Interviewer: A lone methionine sits among acidic residues at one site on our target, an MmcQ/YjbR family DNA-binding protein from a Chloroflexota bacterium.

The target reads: MTVEDAARLALALPEVNEGTRFGHRTWFVAGQGFAWERPLSKADVRRLGGEPPPEGPLLAVRVANLEEKEVLMMDPPHGFFDIEHFRGYPAVLVRLQLVDEDLLKMALVEAWHACAPPSLAAVAPPRPLRREG

The starting antibody Fv reads: VH: DVQLQESGPSLVKPSQTLSLTCSVTGDSIKNSVNSWIRKFPGNRLEYMGYVRDDGRTNYNPSLKSRISITRDTSKNQYYLDLNSVTTEDTATYYCANRPPRYWGQGTLVTVSA VL: DIVLTQSPATLSVTPGNSVSLSCRASQSVTFALHWYQQKSHESPRLLIKYISLRSSGIPSRFSGSGSGTDFTLSINSVETEDFGMYFCQQFRGFVFTFGGGTKLEIK

Structure prediction before any mutation:
Amino acid sequence: MTVEDAARLALALPEVNEGTRFGHRTWFVAGQGFAWERPLSKADVRRLGGEPPPEGPLLAVRVANLEEKEVLMMDPPHGFFDIEHFRGYPAVLVRLQLVDEDLLKMALVEAWHACAPPSLAAVAPPRPLRREG
Amino acid sequence: DVQLQESGPSLVKPSQTLSLTCSVTGDSIKNSVNSWIRKFPGNRLEYMGYVRDDGRTNYNPSLKSRISITRDTSKNQYYLDLNSVTTEDTATYYCANRPPRYWGQGTLVTVSA
Amino acid sequence: DIVLTQSPATLSVTPGNSVSLSCRASQSVTFALHWYQQKSHESPRLLIKYISLRSSGIPSRFSGSGSGTDFTLSINSVETEDFGMYFCQQFRGFVFTFGGGTKLEIK
């Protein structure tokens, strides 16, 4: 996946616009950044404890809350990881070179829901409607 | 190579406390989230709760008033206490870690007078 | 709480045929939806994690799909070793929720 692929997936969600925050491309819903480019700082790399820094573009995505982040990080999907800077903050990083496209799409939908106001969420996201059985 | 093993009584009387131990080898329990899950007769699974790597716990709301999950990191063990059991608590009890990738073999606990 | 409803409760199949097992959530769930297999007298085994990713060592005849509230485990060309119970599982909040299970049995 590329940053342009991530942008396409994010912009397909309702009421999303692209801007910048702290010099990085950021996707907003109702003024809330739910996904953004997040290269590692030198401090972030140092905190990896000697492991080589990840190659390629990194995307930060919101998670609904710290409990859901905790469960996600217990056995994260390929390409998903956390950094010390995000301690106590409901967001994770995604290595775009490694992530499965369907999984990135699902993560962006979830990030959008984490940030969208309830009134917008009620009318909005591309989830299959359950048919009456 | 992580292995988990449940131990404890196979028979508990109603109103007593069910107490189980999970012994873990191959990794420290401080490195993962450690949980208890039970399977009722009729094959229904219920996630009971977990203890985090930092020692904090989260419990299934249906059990919140009766359950306690604790650990002893020096023994690499964690524990289930379920208070005030009834015959409806008869189940096979599993310990598991990393949600839930590694499972113990399970231990059948019968609650009967 | 989110309820996961699995259907059918029992699915009879001749080995060699393909089947699909349904898991439906009472409201939308995260992508942390997993599938487990449990054979008689064994512990559950993780088959599929995050809707569609096979766990290590799981044969390619198993696949998962779905989104929102509707999820499917597919078994292409069922083998005799595949008979047993299948459970879907999700988390939201602090609690993992399991479906009621589908028993896959020989026809």

How should I read your answers?

Designer: Every structure and binding effect here is computed, and none is measured. H: and L: mark the heavy and light chains, each numbered sequentially; unprefixed residues, like that methionine, Met74, are the target's. Each design modifies the best design so far and is compared with it.

Interviewer: Does H:Y50D, in CDR-H2, enhance binding?

Designer: No, predicted binding drops sharply. H:Tyr50 only grazes Glu70, and the variant has no reliable pose. Aspartate might repel that glutamate.

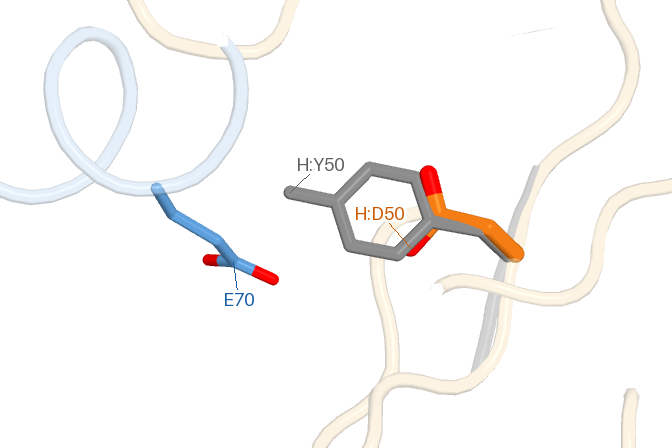
H:Y50D overlaid on the earlier pose near Glu70, with the old side chain gray, the new orange and target residues blue. Each close-up shows one of several predicted models, with close polar atoms joined by dashes; the discussion ignores those that don't recur across predictions.

Interviewer: Are L:F31W and L:I51M tolerated without loss of affinity?

Designer: No, much predicted affinity is lost. L:Phe31 in CDR-L1 rests on Leu72, Met106 and Ala107, and L:Ile51 in CDR-L2 on Met106. Afterward, no dependable pose emerges. Tryptophan may crowd this hydrophobic patch, but either replacement could be responsible.

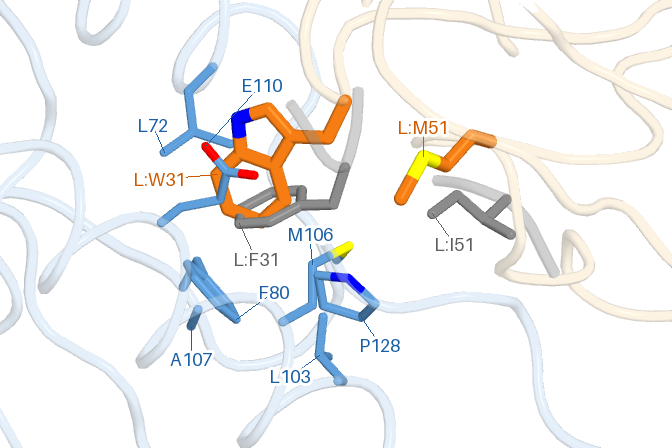
L:F31W and L:I51M near Leu72, Met106 and Ala107.

Interviewer: With L:S52K, in CDR-L2, does the binder become less sticky?

Designer: No, it is predicted to become stickier. Serine makes no lasting contact, whereas lysine forms salt bridges with Asp100 and Asp102 and lies against Leu103. Its length and charge probably suit that acidic pair. Neighboring L:Leu53 also gains packing on Pro77 and Leu103. This replacement stays.

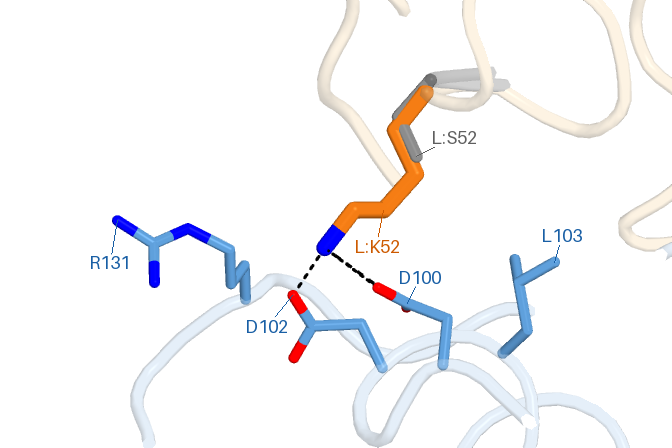
L:S52K with Asp100, Asp102 and Leu103.

Interviewer: Is binding lost with H:R52W and L:K49L?

Designer: Yes, predicted binding declines steeply. H:Arg52 in CDR-H2 pairs with Glu70, and framework L:Lys49 with Asp75. Neither new side chain can form a salt bridge, which may be why the variant finds no trustworthy pose.

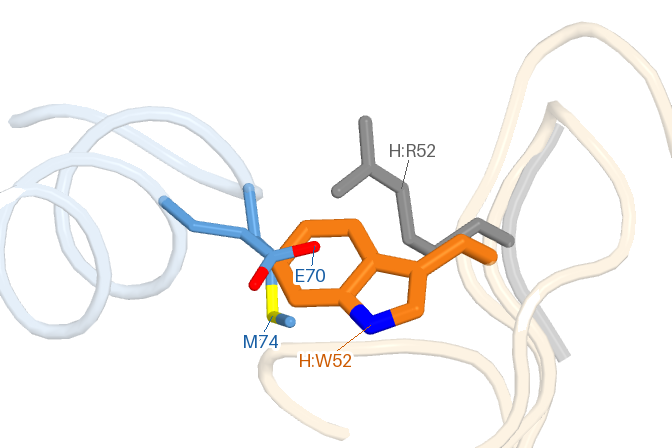
H:R52W overlaid on the earlier pose, near Glu70 and Met74.

Interviewer: Is binding enhanced by H:P99L with L:F31I?

Designer: Yes, enhanced, according to the prediction. In CDR-H3, proline's contact with Met74 gives way to leucine against Asp75. L:Ile31 keeps Leu72 and Met106, trading Ala107 and Glu110 for Phe80, while L:Phe91 gains Glu67 and Glu68. The smaller residue may fit the hydrophobic patch better, though the credit is inseparable. Both carry forward.

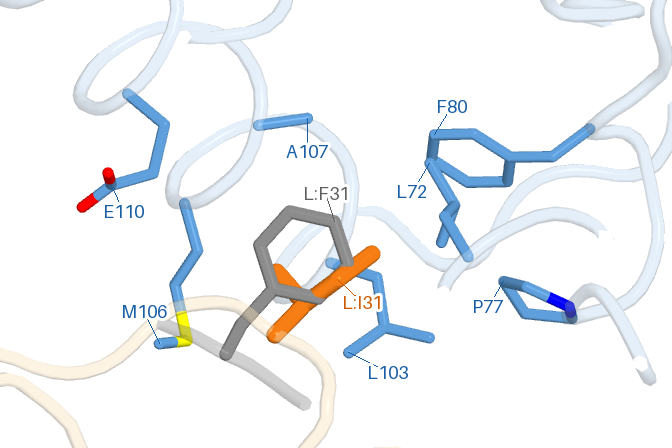
L:F31I with Leu72, Phe80 and Met106.

Interviewer: Does pairing L:Y50H with L:F96Y enhance binding?

Designer: No, it reduces predicted binding. L:Tyr50 in CDR-L2 hydrogen-bonds to the backbone of Leu72 and Asp75 and packs against Pro76 and Pro77; histidine merely brushes Val71. In CDR-L3, L:Phe96 covers Val71 and Met74, but tyrosine keeps only Met74. The pose moves too, obscuring which loss matters.

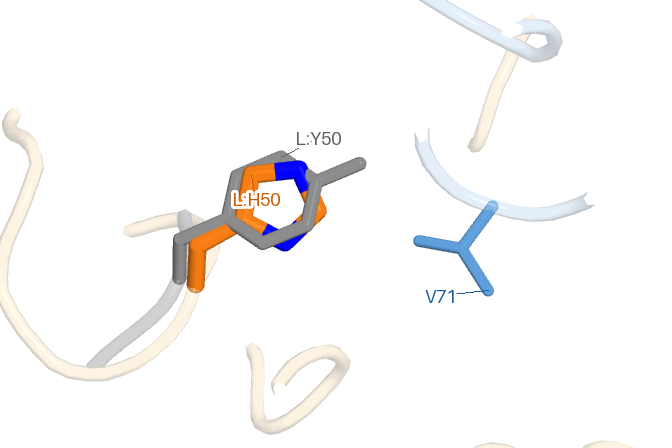
L:Y50H near Val71, with the old binder overlaid on the new pose.

Interviewer: Are H:L99R and L:F96W tolerated?

Designer: No, predicted affinity is lost. Arginine swaps leucine's packing for backbone hydrogen bonds to Val71 and Asp75, and tryptophan still covers Val71 and Met74. However, H:Tyr50 loses Glu70 and L:Ile31 loses Leu72. The added bulk may unsettle the fit despite new contacts elsewhere.

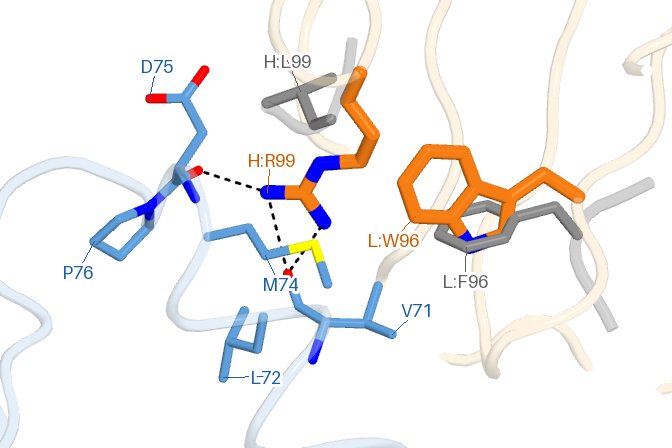
H:L99R and L:F96W around Val71, Met74 and Asp75.

Interviewer: With L:L53G and L:R92F, is the binder less sticky?

Designer: Yes, far less sticky in the model. Glycine gives up leucine's packing on Pro77 and Leu103. L:Arg92 in CDR-L3 bridges Glu68 and Glu110, whereas phenylalanine just skims Glu67. The binder shifts, and either loss could explain the decline.

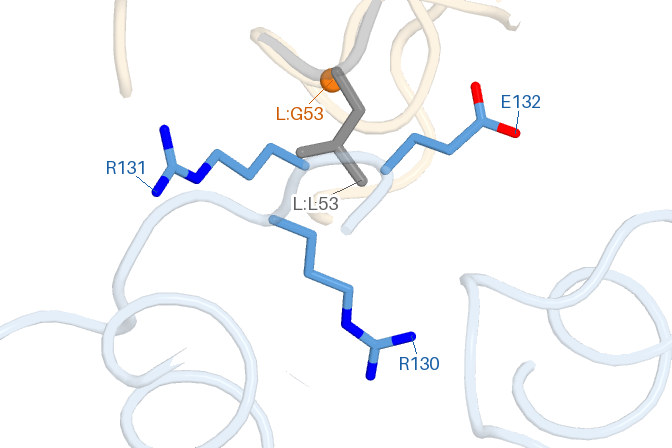
L:L53G near Arg130, Arg131 and Glu132, with the old binder overlaid on the new pose.

Interviewer: Is binding lost with L:A32S, in CDR-L1?

Designer: No, predicted binding is roughly preserved. Alanine has no stable contact and serine hardly reaches Val71, so little seems at stake. Alanine stays.

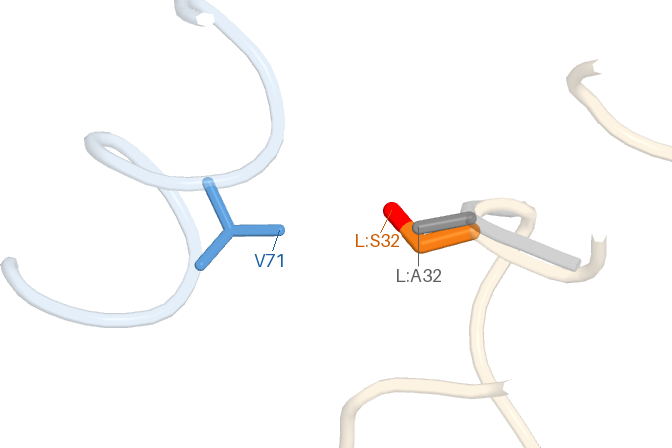
L:A32S beside Val71.

Interviewer: Is binding enhanced by L:F94V, in CDR-L3?

Designer: No, it is essentially unaltered in the prediction. Valine packs on Glu67 as phenylalanine does, suggesting the ring is dispensable. The backbone of L:Gly93 gains a hydrogen bond to Glu68, but the best design so far stands.

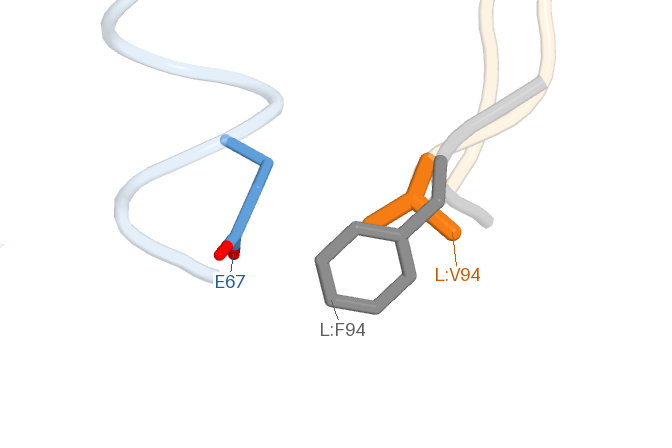
L:F94V beside Glu67.

Interviewer: Do H:Y50R and L:K52Y enhance binding?

Designer: No, they reduce predicted binding. Arginine forms a salt bridge with Glu70 in place of tyrosine's hydrogen bond, but gives up Met74. L:Tyr52 lies against Met106 and Arg130 in a shifted pose, without lysine's bridges to Asp100 and Asp102. The new contacts apparently fail to compensate.

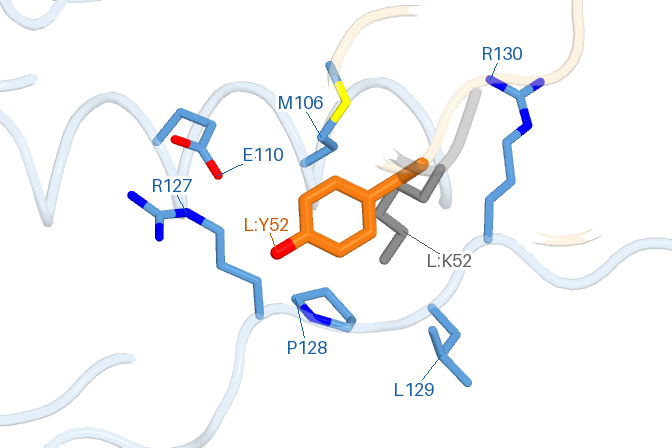
L:K52Y near Met106 and Arg130, with the old binder overlaid on the new pose.

Interviewer: Is L:Y50N tolerated?

Designer: Yes, with predicted affinity about unchanged. Tyrosine's backbone hydrogen bonds and proline packing vanish, and asparagine makes no consistent contact, so these contacts don't explain the tie. The pose is different, which leaves the ring's value uncertain. Tyrosine remains.

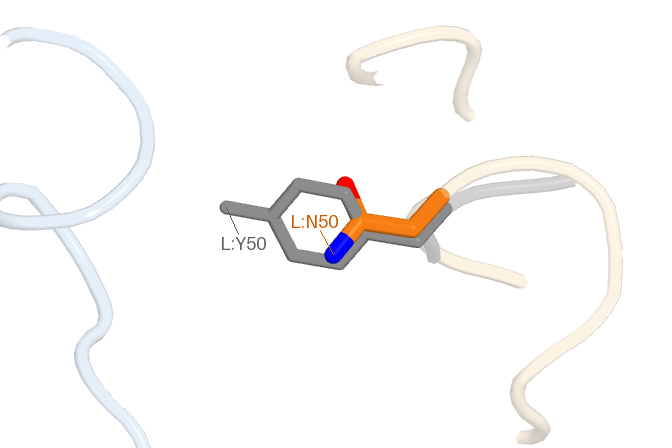
L:Y50N, with the old binder overlaid on the new pose and no target residue close enough to draw.

Interviewer: With H:R98W and L:K49Y, does stickiness drop?

Designer: Yes, the modelled binder is less sticky. In CDR-H3, tryptophan packs on Val71 and Met74, where arginine only grazes Met74 and Asp75. But L:Tyr49 loses lysine's salt bridge to Asp75 and hydrogen bond to the Pro76 backbone. Those polar links may outweigh the extra packing.

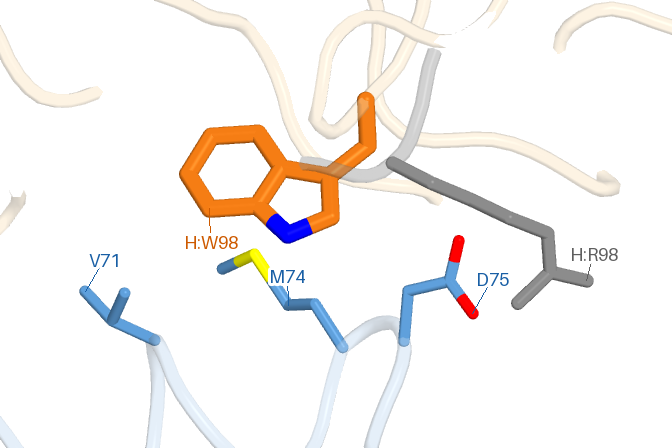
H:R98W with Val71, Met74 and Asp75.

Interviewer: Is binding lost with H:S32K plus L:F94V?

Designer: No, predicted binding improves. In CDR-H1, serine has no regular contact and lysine scarcely touches Met74. Valine again keeps Glu67, L:Gly93 bonds to Glu68 and L:Thr30 gains Glu110, while H:Tyr50 loses its hold on Glu70 and Met74. Since L:F94V alone is neutral, the lysine or the combination seems responsible. The contacts don't show how, though positive charge may suit this acidic surface. Both are kept.

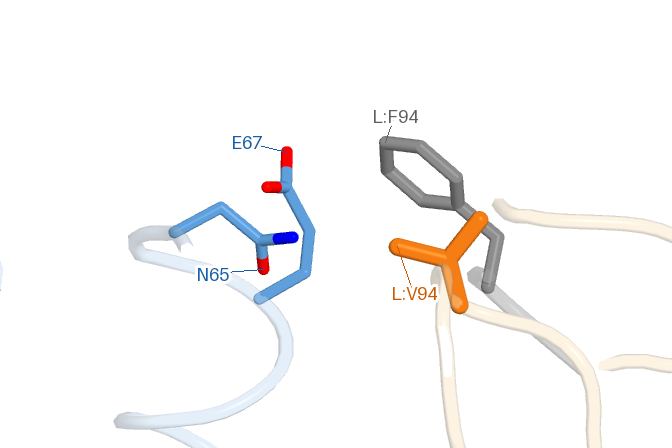
L:F94V near Asn65 and Glu67.

Interviewer: Is binding enhanced by H:Y50W with L:K52H?

Designer: No, it is greatly diminished in the prediction. H:Tyr50 now only brushes Glu67, Glu70 and Val71, while L:Lys52 bridges Asp100 and Asp102. The variant has no convincing pose. Histidine, shorter and mostly uncharged, is a poor substitute for lysine, and tryptophan may also crowd the interface.

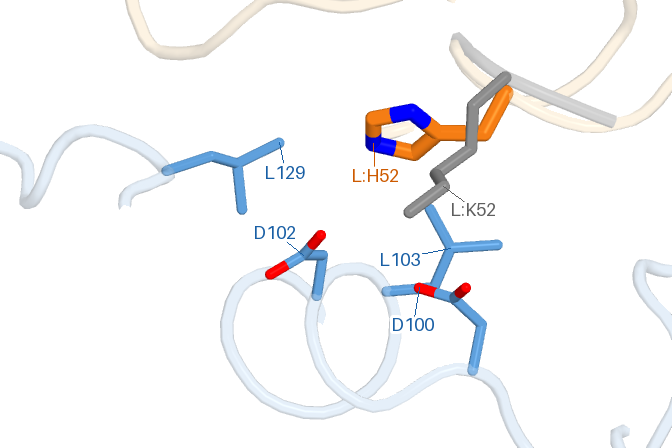
L:K52H overlaid on the earlier pose, near Asp100 and Asp102.

Interviewer: Do H:R52K and L:G93T enhance binding?

Designer: No, they reduce predicted binding. Lysine still packs on Glu70, but its salt bridge goes to Glu70 instead of arginine's partner, Glu67. Threonine loses glycine's backbone bond to Glu68, perhaps by restricting the loop. The pose slips, and L:Lys49 releases Asp75 and Pro76.

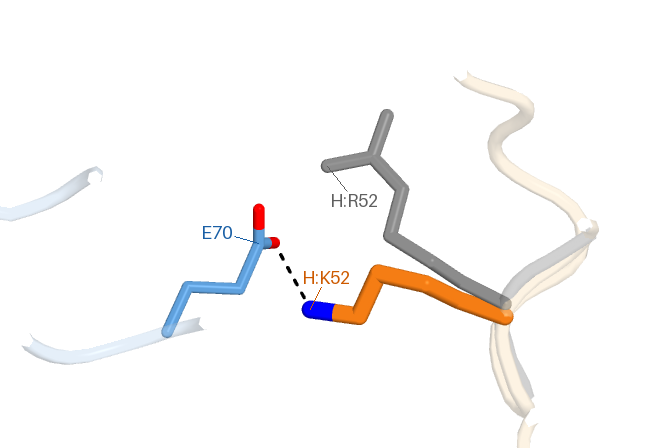
H:R52K near Glu70, with the old binder overlaid on the new pose.

Interviewer: Which design comes out best overall?

Designer: The one carrying H:S32K, H:P99L, L:F31I, L:S52K and L:F94V. Its modelled interface is confident, and its predicted binding far exceeds the start's.

It reads: VH: DVQLQESGPSLVKPSQTLSLTCSVTGDSIKNKVNSWIRKFPGNRLEYMGYVRDDGRTNYNPSLKSRISITRDTSKNQYYLDLNSVTTEDTATYYCANRLPRYWGQGTLVTVSA VL: DIVLTQSPATLSVTPGNSVSLSCRASQSVTIALHWYQQKSHESPRLLIKYIKLRSSGIPSRFSGSGSGTDFTLSINSVETEDFGMYFCQQFRGVVFTFGGGTKLEIK

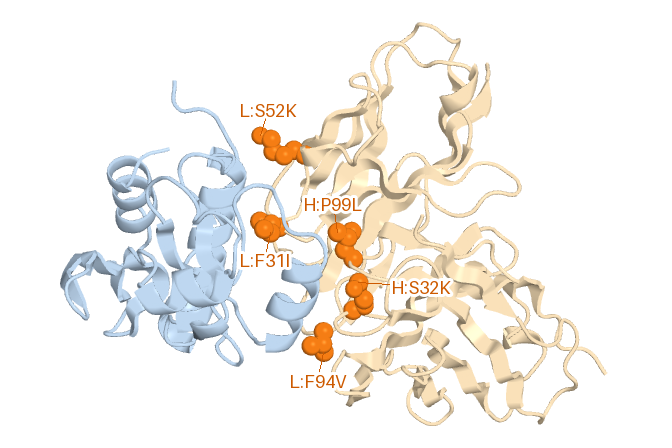
The final complex, target pale blue and binder pale orange, with changed side chains as orange spheres.

Interviewer: What does this target want from a binder?

Designer: The predictions favor positive charges around a hydrophobic center. The best-isolated gain is L:Lys52 facing Asp100 and Asp102. L:Lys49 and H:Arg101 meet Asp75, H:Arg52 meets Glu67, and L:Arg92 meets Glu110.

Between them, the favored side chains are nonpolar: H:Val33, L:Phe91 and L:Phe96 over Val71, with H:Val33 also on Met74; L:Ile31 and L:Ile51 on Met106; and L:Leu53 on Pro77 and Leu103. L:Tyr50 adds backbone hydrogen bonds in this pose, and L:Gly93 bonds to Glu68.

The predictions argue against aspartate at H:50 and against trading those salt bridges for rings. Every design adding tryptophan also fares worse, though each carries another replacement, so that warning is tentative.